Designing a nanobody against a DUF3060 protein

The target is a DUF3060 domain-containing protein from Profundicola chukchiensis: MKKLLLSVSLVGLGVMGFAQDEMKKVEKETVEVVAQPDGSIVIEGDNKEESVSLNGEKLIVKGNNIVVHGAGDASEVIVEGDGCQVVVDSSEKIDIQGSKSYVYYRKGEPETKVSDGSAVQKIDS

The starting nanobody, numbered sequentially along its chain, is: QVQLVESGGGLVQPGRSLRLSCAASGYDFELFRMAWYRQAPGKQRELVASILDEEHINYADSVKGRFTISRDNGKNTVYLQMNSLKPEDTAVYYCNVPVLDYWGQGTQVTVSS

Backbone model:
């Protein structure tokens, strides 16, 4: 009786020059946040949590039950969906169109337009 | 000063139930969505459930139909009812205020024969 032992040894060559993979990961992370041609940042979908960097952009939140961690200053925050919570450092304008949605800011005095059961509140850092 | 204090964890057999509580203080509780996260050893922390009110609830797929999140704004408390527990539910469970990134210290749940 002869046992056949097949041993296959695969020696992988070292993989070189992998900056490409880091770039793809960064691009994939930024793709979760859709930038518009006019510079606006649009967050769509439902039941998600996103972080964005803000340097004067308009931030638009279109889905429901979205949590947004905005780092920096917006020119405008528009919340179209229900049950959303958004924090920014500051915004010049805040427009909440959805219900039970809240926008929190840390500094400044935004112009606000707020619909049924929604609120804008200044919070301590 | 914000405090989130979880309780109700323990060791239970598979198929049993536990109810977690998170007592919150130091902020306007009813204005904020509350969440439960869990972290198993060697794994990343993951969302279990979140609630703003009864019309704005989200569950992870792995717990739908077994876990129920609820809140009592009069008691500043959020709950997680965990039914039909499985060994893969073993983790430290954390209470969290997602938009403000406040976290409790966690409570251990262990599901084992």

Every structure and binding outcome here comes from prediction, with nothing measured.

Is predicted binding worse or better with the nanobody replacement D28Y?

Result: Far worse. The binder's Asp28, in CDR1, has no stable target contact, yet with tyrosine there the candidate cannot be docked reliably. The contacts do not explain why. The starting design remains the template, the best design so far, from which each candidate is made.

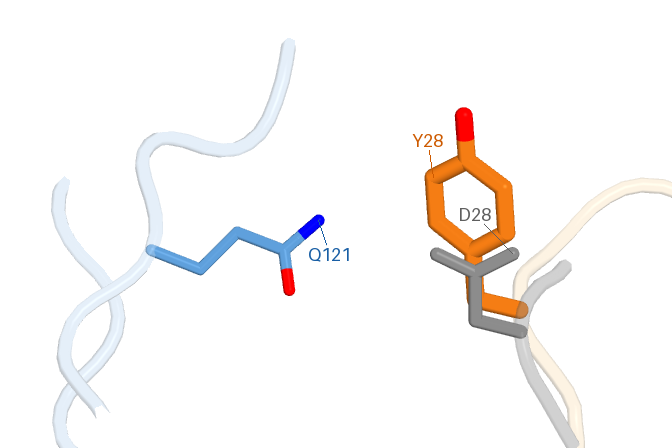
D28Y is shown with target Gln121, the old side chain in gray, the new in orange and the target in blue. Dashes in these pictures mark polar contacts in a single prediction; the discussion ignores those that don't recur across predictions.

Does R33Q+H56G compromise binding?

Result: Yes, predicted binding weakens. The binder's Arg33 hydrogen-bonds to target Asn65 and the Gly83 and Gln85 region, while its His56 lies against target Asn65, Asp82, Gly83 and Lys100. Gln33 only rests on target Gln85, and Gly56 has no lasting contact. Either loss could account for the decline.

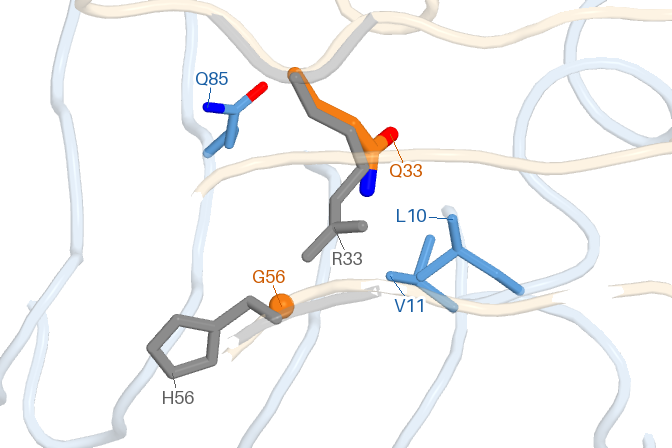
R33Q+H56G is shown with target Leu10, Val11 and Gln85, the old binder overlaid on the new pose.

What does N58Y+V99F do to affinity?

Result: It lowers predicted affinity. The binder's Asn58 sits against target Asn47, which Tyr58 only grazes. In CDR3, Phe99 keeps valine's contacts with target Val67, Gln85, Val86, Val87 and Tyr104 and adds His69, but the binder shifts. One or both rings may fit poorly.

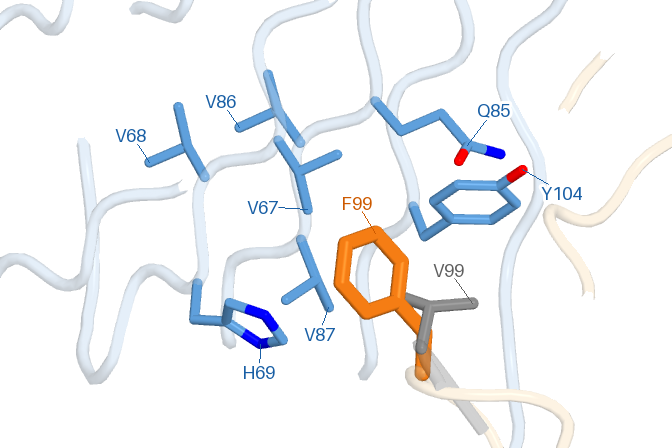
V99F is shown with target Val67, His69, Val87 and Tyr104, the old binder overlaid on the new pose.

Is binding worse or better with F32S+L52I?

Result: Far worse in the prediction, with no dependable placement. In the template, Phe32 meets target Tyr104, and Leu52 meets target Gly83, Lys100 and Tyr102. Losing the aromatic ring is a plausible cause, though isoleucine's different branching could also matter.

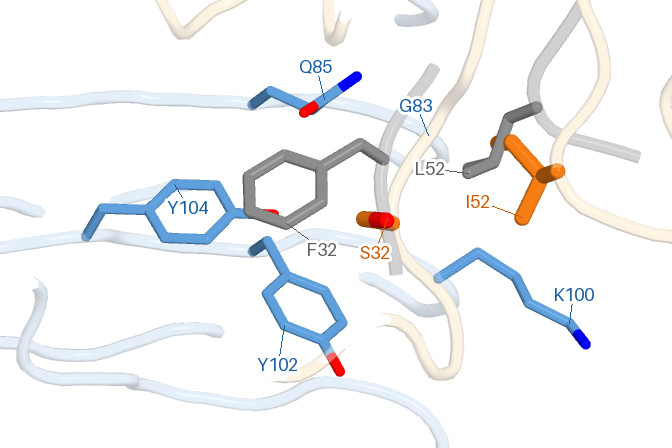
F32S+L52I is shown with target Gly83, Lys100, Tyr102 and Tyr104.

Does L100F compromise binding?

Result: Yes, modelled binding suffers. The binder's Leu100 just brushes target Ile123, whereas Phe100 presses against Val87, Tyr104 and Ile123. However, the binder moves and its Leu52 leaves target Tyr102, so the local gain may come at a cost elsewhere.

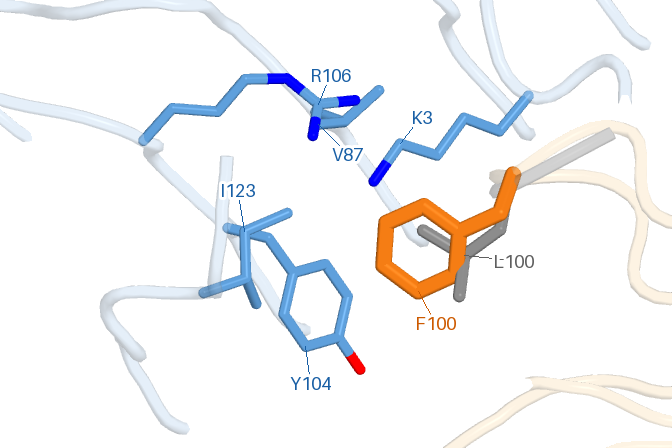
L100F is shown with target Val87, Tyr104 and Ile123, the old binder overlaid on the new pose.

What does V99M do to affinity?

Result: It raises predicted affinity, and this candidate becomes the template. Met99 trades target Val67 for His69 and keeps Gln85, Val86, Val87 and Tyr104. As the binder resettles, its Leu31, Phe32 and Arg33 gain contact with target Tyr102, Ile123 and Val67 respectively, although its Tyr37 loses a hydrogen bond to target Glu49. Flexible, unbranched methionine may fit this largely hydrophobic strand surface better than valine does.

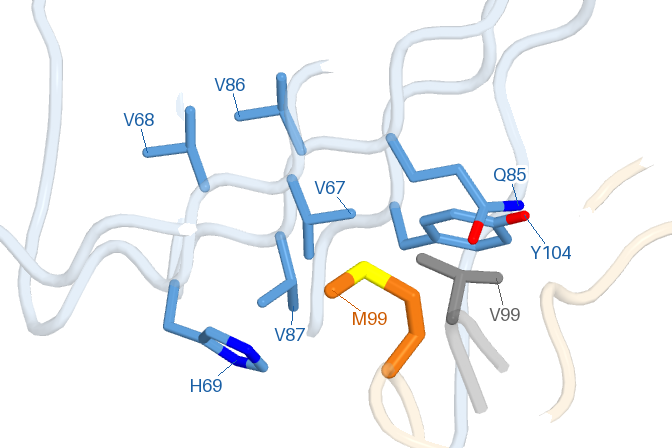
V99M is shown with target Val67, His69, Gln85, Val87 and Tyr104.

Is binding worse or better with L31D+H56K?

Result: Far worse as modelled, and no trustworthy pose emerges. The template's Leu31 lies against target Tyr102, and its His56 against target Asn65, Asp82 and Gly83. Both replacements put charge at packed positions, which may be costly even with target Asp82 near the lysine.

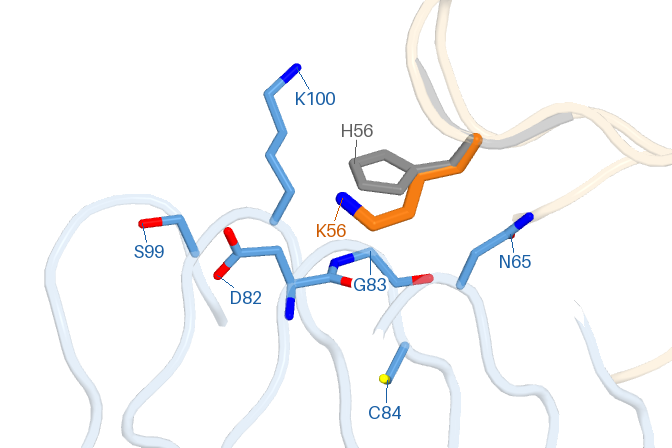
H56K is shown with target Asn65, Asp82, Gly83 and Lys100, the candidate overlaid on the template's pose.

Does L31N+R33Y compromise binding?

Result: Yes, predicted binding falls sharply. Asn31 keeps leucine's contacts, including backbone hydrogen bonds to target Gln85 and Tyr104. Tyr33 rests on target Val67 and Gln85 but lacks arginine's hydrogen bond to Asn65. In the shifted pose, binder Asn58 also loses its bond to Asn65, and binder Phe32 and Leu100 leave target Ile123. This points toward position 33 without isolating it.

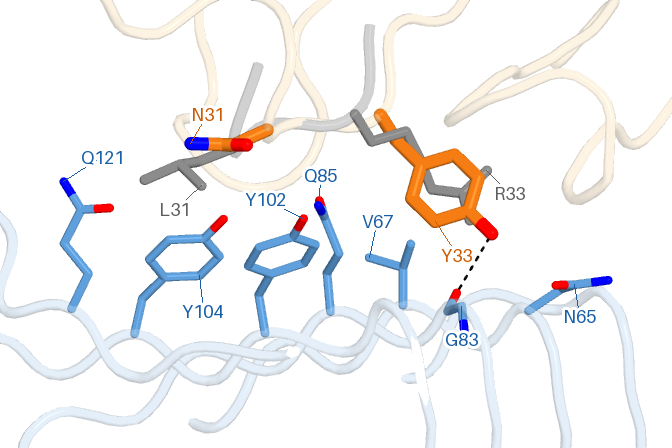
L31N+R33Y is shown with target Asn65, Val67, Gln85 and Tyr102.

What does N58D+D101E do to affinity?

Result: It greatly lowers expected affinity and leaves the pose uncertain. The template's Asn58 hydrogen-bonds to target Asn65, while its Asp101 has no consistent partner. Aspartate's side chain adds charge and cannot donate a hydrogen bond, which might matter at 58, but the two effects cannot be separated.

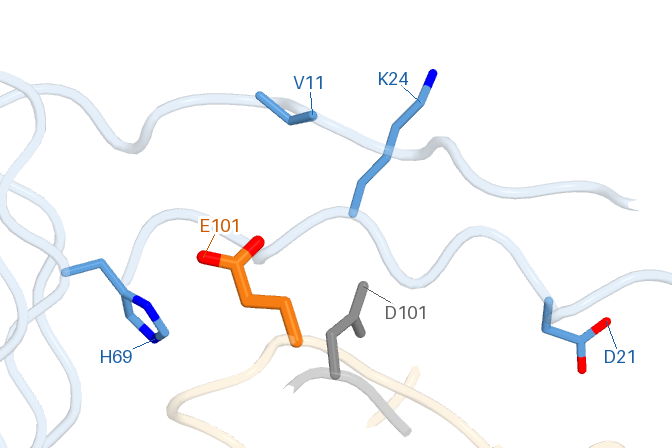
D101E is shown with target Val11, Asp21, Lys24 and His69.

Is binding worse or better with F32L+R33L?

Result: Far worse by prediction, with no convincing complex. The candidate gives up both the ring that meets target Tyr104 and Ile123 and the arginine side chain that bonds to target Asn65 and Gly83. Hydrophobic character alone seems insufficient for this pair of positions.

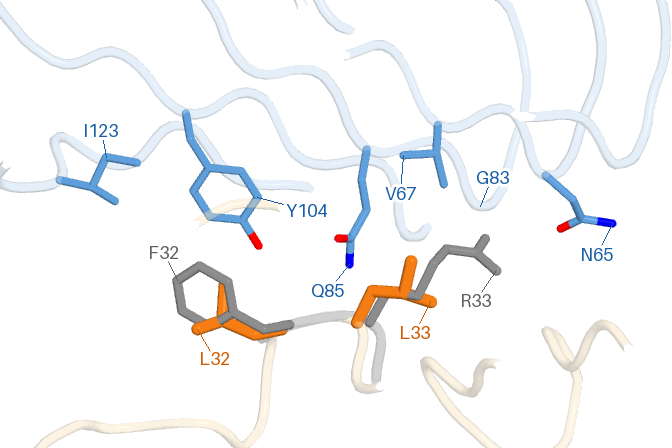
F32L+R33L is shown with target Asn65, Gly83, Tyr104 and Ile123.

Does P98L compromise binding?

Result: Yes, computed binding weakens. The binder's Pro98 only skims target His69, whereas Leu98 lies against Val67 and His69. But the binder shifts, and its Leu31 and Arg33 lose their backbone hydrogen bonds to target Gln85. Proline's rigidity may help hold CDR3 in a useful shape.

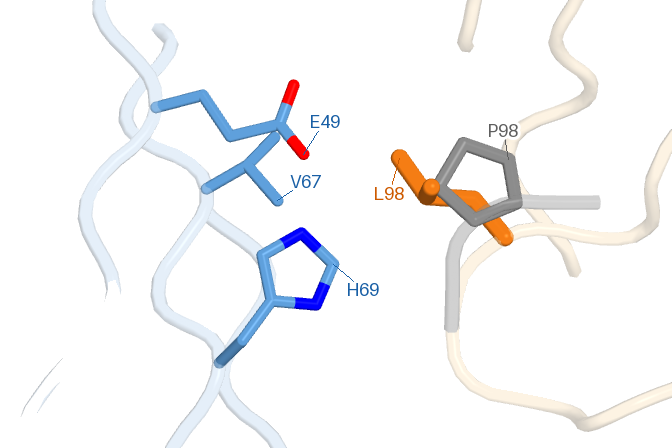
P98L is shown with target Glu49, Val67 and His69.

What does H56N do to affinity?

Result: It lowers predicted affinity steeply, and the binder finds no reliable position. The template's His56 covers target Asn65, Asp82 and Gly83. This lone replacement suggests that a smaller polar amide cannot stand in for the ring against those loops.

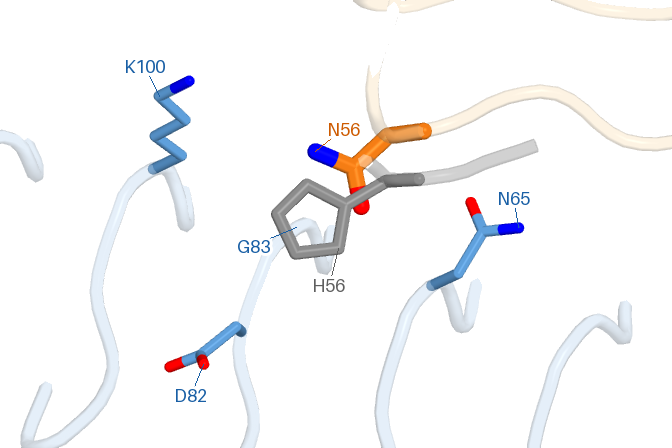
H56N is shown with target Asn65, Asp82, Gly83 and Lys100.

Is binding worse or better with L31Y?

Result: Neither; predicted binding is about the same, and the template keeps Leu31. Tyr31 makes the same backbone hydrogen bonds to target Gln85 and Tyr104 and still meets Tyr102. Bonding through the backbone may explain why this swap is tolerated.

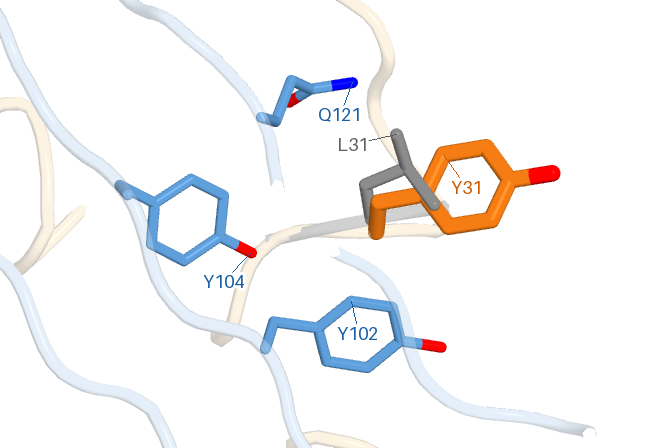
L31Y is shown with target Tyr102, Tyr104 and Gln121.

Does F32Y+L52F compromise binding?

Result: No, it strengthens predicted binding, and both replacements join Met99 in the template. Tyr32 keeps the contacts with target Tyr104 and Ile123, while Phe52 retains target Tyr102 and exchanges Gly83 for Gln85. Two binder backbone bonds to Gln85 give way to one from the Arg33 side chain. Aromatic rings may suit the two target tyrosines, though neither replacement can be credited alone.

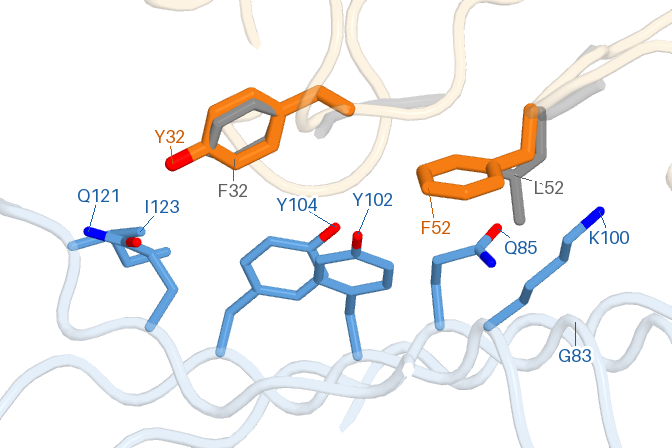
F32Y+L52F is shown with target Gln85, Tyr102, Tyr104 and Ile123.

What does Y32F+M99V do to affinity?

Result: It lowers modelled affinity greatly. Phe32 touches the same residues as Tyr32, but Val99, in a shifted pose, keeps only target Val87 and Tyr104, losing His69, Gln85 and Val86. That fits the earlier benefit of methionine, although the missing hydroxyl at 32 may contribute.

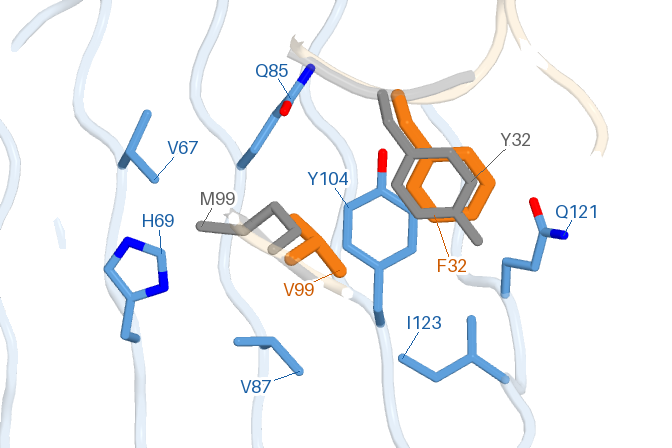
Y32F+M99V is shown with target His69, Gln85, Val87 and Tyr104.

Is binding worse or better with L31M+N58L?

Result: Better in the prediction, and both enter the template. Met31 keeps the backbone bond to target Tyr104 and adds contact with Tyr102 and Gln121. Leu58 gives up asparagine's bond to target Asn65 but lies against Lys48 as well as Asn47. Broader packing at either position may outweigh the lost bond.

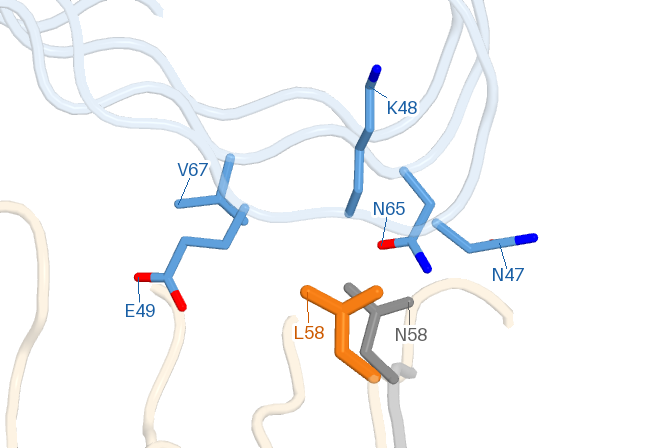
N58L is shown with target Asn47, Lys48, Glu49 and Asn65.

The best design overall carries L31M+F32Y+L52F+N58L+V99M and is predicted to bind far better than the start: QVQLVESGGGLVQPGRSLRLSCAASGYDFEMYRMAWYRQAPGKQRELVASIFDEEHILYADSVKGRFTISRDNGKNTVYLQMNSLKPEDTAVYYCNVPMLDYWGQGTQVTVSS

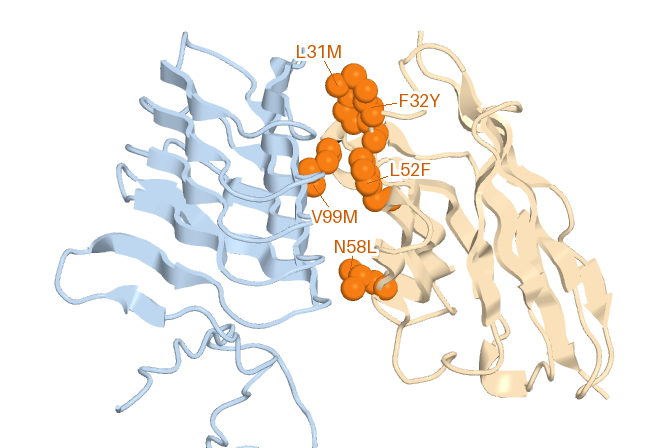
The whole final complex is shown with the target pale blue, the binder pale orange and the replaced side chains as orange spheres.

The predictions favor a binder that covers the target's strands with flexible hydrophobic and aromatic side chains. Binder Met99, the only gain isolated on its own, lies on target Gln85, Val86, Val87 and Tyr104. Binder Tyr32 and Phe52 meet target Tyr104 and Tyr102, while Met31 and Leu58 extend the packing to target Gln121 and Lys48.

They also favor keeping the polar contacts: binder Arg33 bonding to target Asn65 and Gln85, binder His56 against target Asn65, Gly83 and Lys100, and, though never varied, binder Asp53 and Glu55 paired with target Lys100. They disfavor replacing His56, tyrosine at 28, leucine at 98 and phenylalanine at 100, and every pair that removes Arg33 or the ring at 32 fares worse. Extra bulk is best avoided where it gains local contact but disturbs the rest of the interface.